Interviewer: A binder has to pay for stripping water from a surface where greasy side chains lie among charges and exposed backbone. How does that play out on the flagellar protein FliL from Chromobacteriaceae?

The target sequence is: MTIKTWVMAVSLGMAVAAAGATATWFVLKGPQHKATAEAPETVAQDKTVYKYLSVDKVIVMLRDPADSAQPHYLAVDLVIKVAAEKEAETKEQLPLLRSIALRSLSNYAPDKARSMTVDQTTAALNKAFDEDYVHSHSDKPFKTALISKLIIE

The starting 66-residue minibinder is: GELEELIKTFKSLVETALRIGKPRIEKKAKIFTEAAEEVLKEYSEEEAIIPMIYYTEPIIQLVKAA

In silico complex, binder last:
């Protein structure tokens, strides 16, 4: 068994612990019924306060199927959009998100990575995050991930 | 522990890559070194292992490509 197998098991344990802490915090911070008792005074009812957390310098060497003398890298900066009440839980999971992003991005050949738009790369990363939470039987605590910087050299 | 051995391996590989003396290899080795230093500064030992594995493999490839 390799270090990668052990680290994956630890990551799953961290995700479960973070979810538990968030549920406790959520109960203590207050009930959802405040939104239910809303006054009908506003038409634009988006009262969600969003926070934005950064995961910078996600850098991978791209896998080249040829025996290339010119290895390439992909560098991504991420911004994680999250409801304010889930900020603390999401902040605890940023190392997990970096690891998922590193794994996902490391599988691209350089010509594939260069042909992908920012939107396609963003969609692929969010899909990877969603799949990891499904696999770990956890709810994703954040709304979405956004790319703030994308560099391929 | 495991992280300490990984850091030693990473540093040894970076030293090897820098001794090659090619500017492109040095630039790439520096970029991954900076990413590794940021992870080691900000993350716990358990959290740093996966990123360090992903940063060490590229240095191996840079040395092989030389």
């Amino acid at each position: 068994m390799t270090i990668k197998t052990w680290v994956m098991a630890v990551s799953l344990g961290m995700a479960v612990a973070a979810a538990g802490a968030t549920a406790t915090w959520f109960v203590l911070k207050g009930p959802q019924h405040k939104a239910t008792a809303e006054a009908p005074e506003t038409v634009a009812q988006d009262k969600t306060v969003y926070k934005y957390l950064s995961v910078d310098k996600v850098i991978v060497m791209l896998r080249d199927p040829a025996d290339s003398a010119q290895p390439h890298y992909l560098a991504v900066d991420l911004v994680i959009k999250v409801a304010a009440e889930k900020e603390a839980e999401t902040k605890e999971q940023l190392p997990l998100l970096r690891s998922i992003a590193l794994r996902s991005l490391s599988n691209y050949a350089p010509d594939k990575a260069r042909s992908m738009t920012v939107d396609q790369t963003t969609a692929a990363l969010n899909k990877a995050f969603d799949e990891d939470y499904v696999h770990s039987h956890s709810d994703k605590p954040f709304k979405t991930a956004l790319i703030s910087k994308l560099i391929i050299e | 522990g495991e992280l300490e051995e990984l850091i030693k391996t990473f540093k040894s590989l970076v030293e090897t890559a820098l001794r090659i003396g090619k500017p492109r290899i040095e630039k790439k080795a520096k970029i991954f070194t900076e990413a590794a230093e940021e992870v080691l500064k900000e993350y716990s030992e358990e959290e740093a292992i996966i990123p360090m594995i992903y940063y060490t493999e590229p240095i191996i490839q840079l040395v092989k490509a030389a």

Designer: It depends on fitting each side chain to its surroundings. All the structures and binding effects here are computed, and none is measured in a laboratory.

Interviewer: The first round is Tyr54Asp, in the binder's third helix. What happens?

Designer: The starting design has no reliable docked position, so Tyr54 has no assignable contacts. The mutation is expected to reduce affinity. The variant cannot be placed reliably either, which leaves the result unexplained.

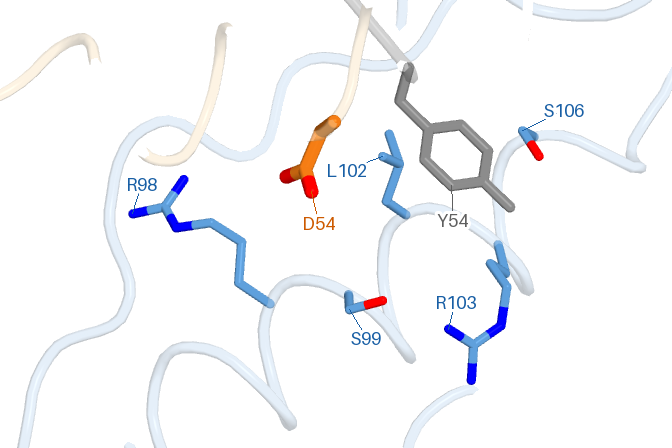
Tyr54Asp near target Arg98, Leu102 and Arg103, with the old side chain gray, the new one orange and target residues blue. Here and below, any dashes link polar atoms that lie close in one sampled model; only those that persist from model to model count as bonds in the text.

Interviewer: What about Val39Asp, in the second helix?

Designer: Val39 likewise has no defined partners, and aspartate is expected to reduce affinity here too. The binding position stays uncertain, so contacts offer no explanation.

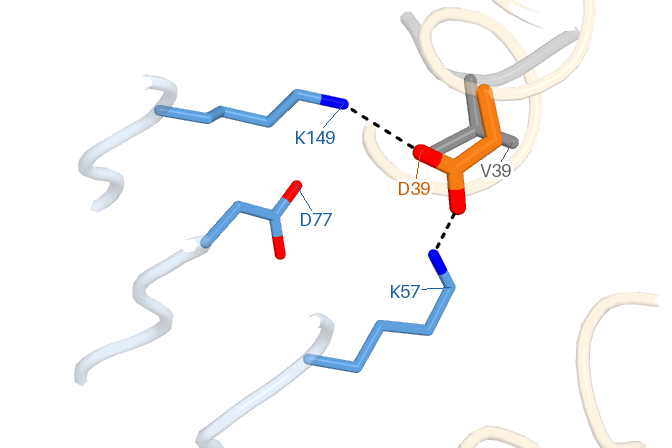
Val39Asp with target Lys57, Asp77 and Lys149.

Interviewer: And Glu2Leu, in the loop at the binder's beginning?

Designer: Nothing can be said of what Glu2 touches. Predicted affinity stays about the same, and the starting sequence remains the working design. Leu2 finds no consistent partner on the target, which may be why it matters so little.

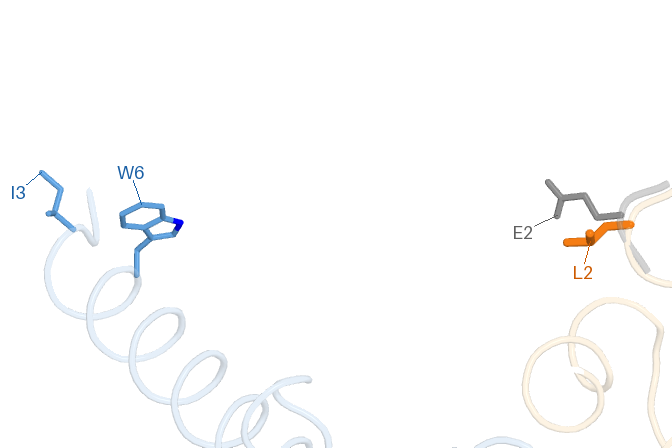
Glu2Leu with target Ile3 and Trp6.

Interviewer: How does Tyr54Lys fare?

Designer: With the tyrosine's partners still undefined, lysine is expected to reduce affinity. No dependable complex emerges, so all we learn is that neither charge helps at this position.

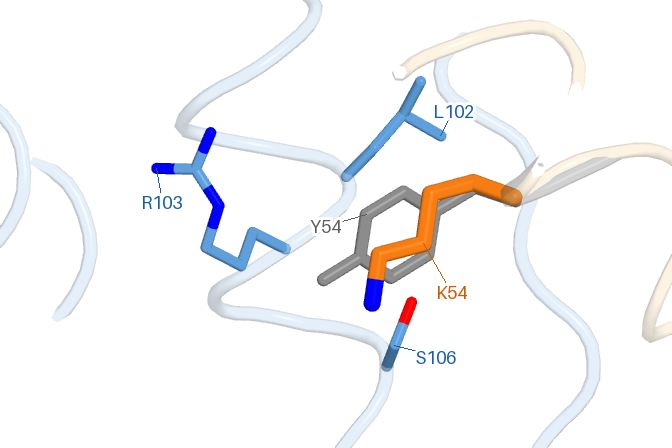
Tyr54Lys with target Leu102, Arg103 and Ser106.

Interviewer: What does Lys28Ile do in the second helix?

Designer: Lys28 has no contacts to go on. Replacing it is expected to enhance affinity greatly, and this becomes the working design. The binder now takes a defined position, with Ile28 against Pro71 in a target loop and Tyr73 in a target strand. A compact hydrocarbon probably suits those rings, whereas burying lysine's charge would be costly.

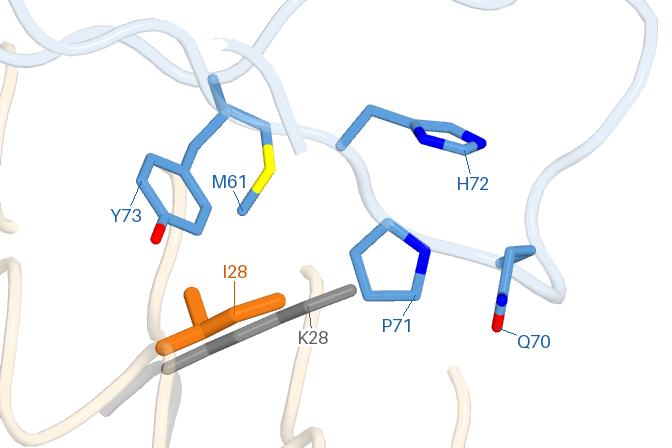
Lys28Ile with target Met61, Pro71 and Tyr73.

Interviewer: And Tyr54Lys on this background?

Designer: Tyr54 now rests against Leu102 and Arg103 on a target helix. The mutation is expected to reduce affinity sharply, and the binder no longer docks reliably. Lysine presumably covers the leucine less well than a ring does, and it may repel the arginine.

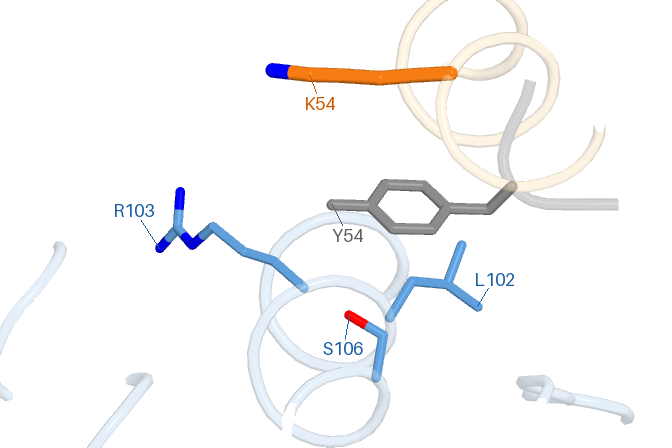
Tyr54Lys beside target Leu102, Arg103 and Ser106.

Interviewer: What comes of Ile31Leu, in the second helix?

Designer: Ile31 touches the target's strand residues Ile59 and Tyr73. Leucine is expected to enhance affinity, so the working design becomes Lys28Ile/Ile31Leu. Leu31 keeps the same partners, while binder Ala35 loses contact with Ile59. The contacts alone don't explain the gain, though leucine's different branching or greater preference for helices could contribute.

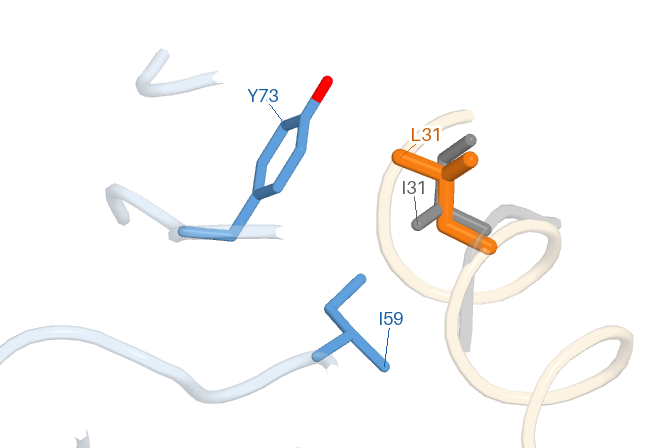
Ile31Leu with target Ile59 and Tyr73.

Interviewer: What if Ile28Lys restores the original residue?

Designer: That removes the isoleucine lying against target Pro71 and Tyr73, and is expected to reduce affinity steeply. The binder's placement becomes uncertain again, supporting the idea that this nonpolar contact anchors it even with Leu31 present.

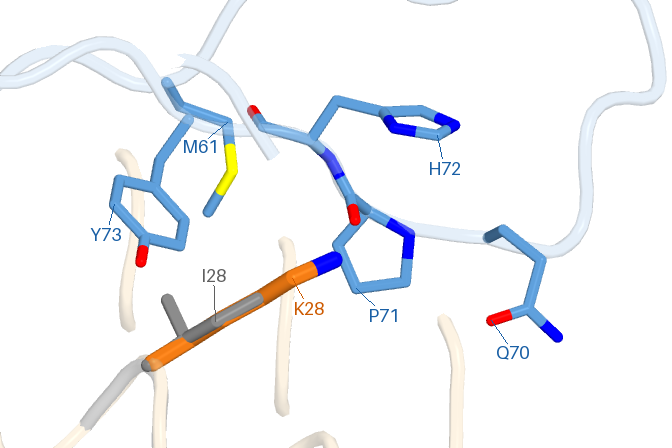
Ile28Lys with target Met61, Pro71 and Tyr73.

Interviewer: How about Tyr55Phe, in the third helix?

Designer: Tyr55 nestles against target Ile59 and Leu102, and hydrogen-bonds to Arg98 and the backbone of Lys57. Removing its hydroxyl is expected to reduce affinity greatly. Phe55 retains only the Ile59 contact. The hydroxyl likely both satisfies polar partners and holds the ring where it can reach Leu102.

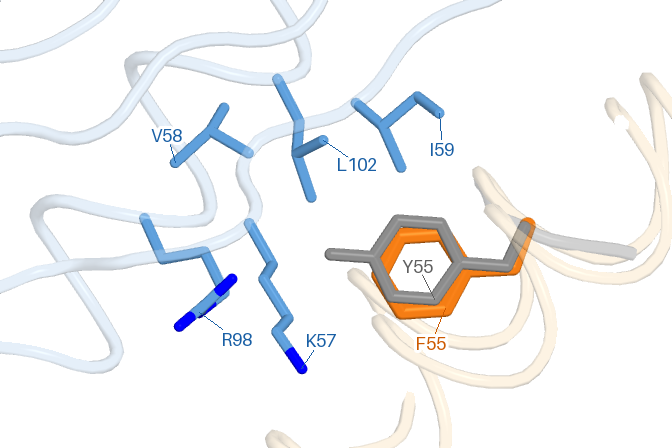
Tyr55Phe with target Lys57, Ile59, Arg98 and Leu102.

Interviewer: And Arg24Gln, in the second helix?

Designer: Arg24 leans on target Pro71 and hydrogen-bonds to the backbone of both Pro71 and Glu153. Glutamine is expected to reduce affinity. It preserves the interactions with Pro71 but loses the bond to Glu153, perhaps because a shorter, neutral side chain cannot bridge those sites.

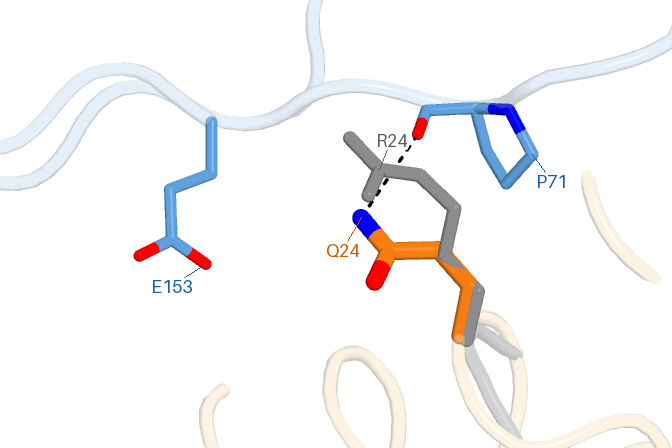
Arg24Gln with target Pro71 and Glu153.

Interviewer: What happens with Ile28Asn?

Designer: Ile28 covers target Pro71 and Tyr73, and exchanging it for asparagine is expected to reduce affinity by a wide margin. Asn28 touches only Tyr73, and the binder shifts. Its Phe32 trades target Val60 for Tyr73, its Glu57 and Gln61 meet Met61, and its Arg24 loses the backbone hydrogen bonds. Similar size is apparently not enough when the side chain is polar.

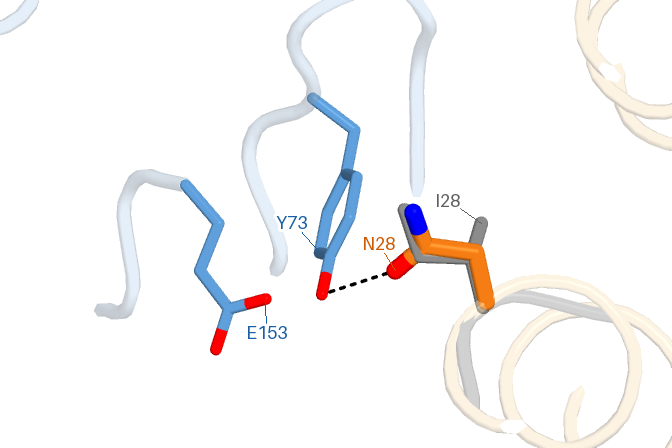
Ile28Asn with target Tyr73 and Glu153.

Interviewer: What does Leu62Ser do in the third helix?

Designer: Leu62 sits against target Met61 and Pro71. This round is expected to reduce affinity substantially. Ser62 only grazes Pro71, while binder Phe32 loses target Met61 and binder Tyr55 loses Ile59. A small polar residue probably leaves a gap that loosens the packing further along the interface.

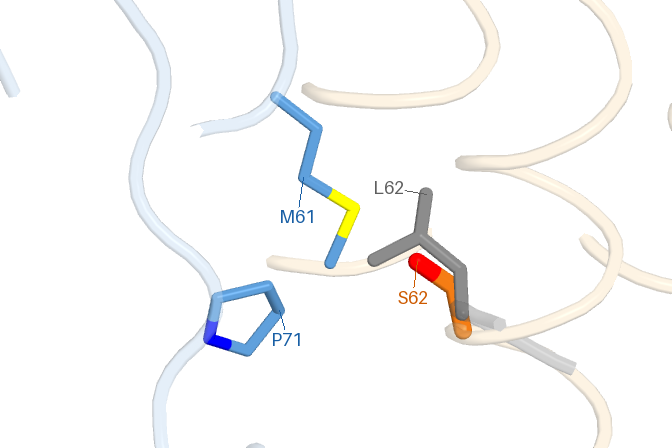
Leu62Ser with target Met61 and Pro71.

Interviewer: How does Tyr54Trp compare?

Designer: Tyr54 lies on target Leu102 and Arg103, and the larger ring is expected to reduce affinity strongly. Trp54 keeps those partners and binder Ala35 regains target Ile59, but binder Pro51 parts from Leu102 and Tyr55 from Ile59. The extra bulk may disturb its neighbors. Together with the charged variants, this suggests the position needs a ring of about tyrosine's size.

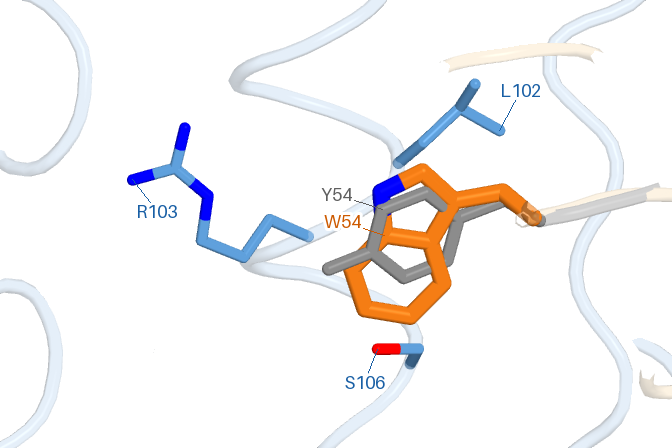
Tyr54Trp with target Leu102, Arg103 and Ser106.

Interviewer: And Arg24Leu?

Designer: Arg24 touches target Pro71 and links its backbone to that of Glu153. Leucine is expected to reduce affinity severely, and the model no longer settles on a binding position. Its side chain cannot form hydrogen bonds, which may explain why it costs more than glutamine, which keeps the bond to Pro71.

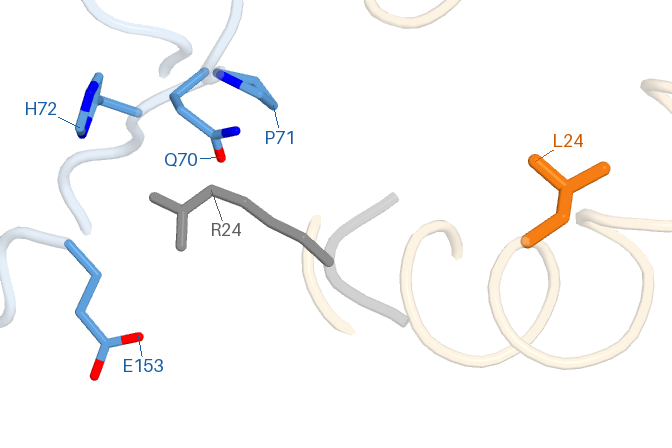
Arg24Leu with target Pro71, His72 and Glu153.

Interviewer: What about Ile28Trp?

Designer: The isoleucine's partners are again target Pro71 and Tyr73. Tryptophan is expected to reduce affinity greatly. It keeps those partners and adds Met61 and His72, while binder Glu38 gains a salt bridge to Arg98 and binder Gln61 reaches Met61. However, the binder's Arg24 loses its bond to target Glu153, its Leu31 loses Ile59 and its Phe32 loses Met61. The large ring seems to win contacts by displacing better ones.

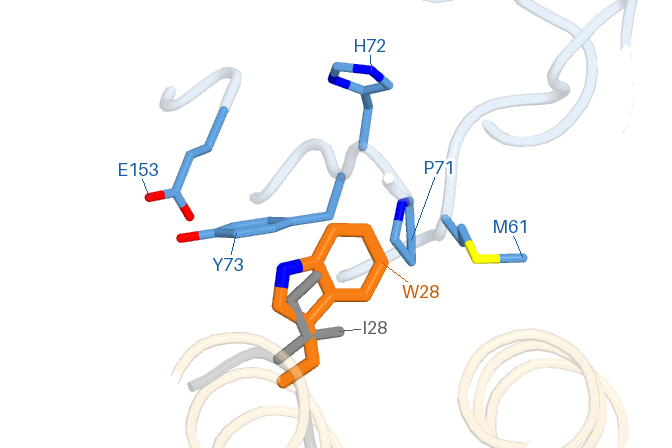
Ile28Trp with target Met61, Pro71, His72 and Tyr73.

Interviewer: What comes of Pro58Gly, in the third helix?

Designer: Pro58 presses against target Met61. Glycine is expected to enhance affinity, and it joins the working design. Gly58 hardly reaches Met61, but binder Gln61 now touches that residue, binder Ala65 meets Pro71, and binder Glu38 forms a salt bridge with Arg98. Proline tends to distort a helix, so removing it may let this one settle more closely on the target.

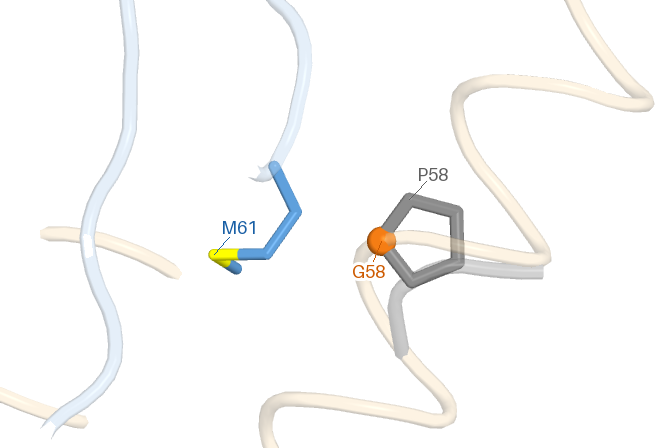
Pro58Gly with target Met61.

Interviewer: Which design comes out best overall?

Designer: Lys28Ile/Ile31Leu/Pro58Gly, a combination expected to enhance affinity greatly over the start, with a confidently modelled interface.

Its sequence is: GELEELIKTFKSLVETALRIGKPRIEKIAKLFTEAAEEVLKEYSEEEAIIPMIYYTEGIIQLVKAA

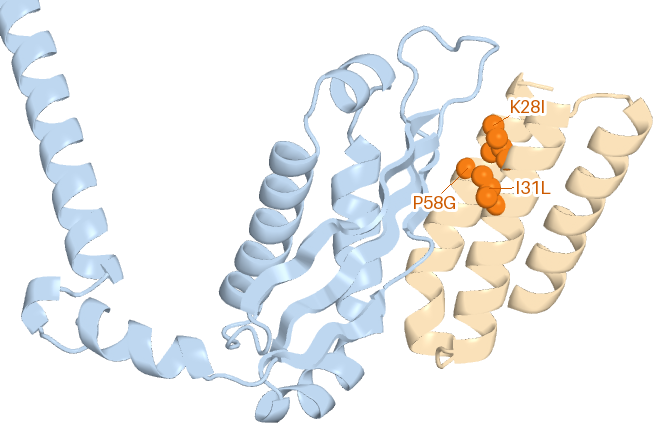
The final complex, with the target pale blue, the binder pale orange and the side chains changed by Lys28Ile/Ile31Leu/Pro58Gly as orange spheres.

Interviewer: So what does this target want from a binder?

Designer: The predictions favor close nonpolar packing over target Ile59, Met61, Pro71 and Tyr73. The binder supplies it through a compact isoleucine at 28, leucines at 31 and 62, and Phe32. Along the target helix, they favor tyrosine at binder positions 54 and 55, the former apparently for its fit against Leu102 and Arg103, the latter also for its hydrogen bonds to Arg98 and the Lys57 backbone.

At binder position 24, they favor arginine, a long hydrogen-bond donor that spans the backbone of target Pro71 and Glu153. Salt bridges from binder Lys27 to Glu153, and from binder Glu38 to Lys57 and Arg98, also appear, though no mutation isolates their value. Glycine is preferred to proline at 58.

The changes to avoid, by these predictions, are charge at 28 or 54, small polar residues at 28 or 62, and loss of hydrogen bonding at 24 or 55. Tryptophan at 28 or 54 is also disfavored, probably because its bulk costs neighboring residues their contacts.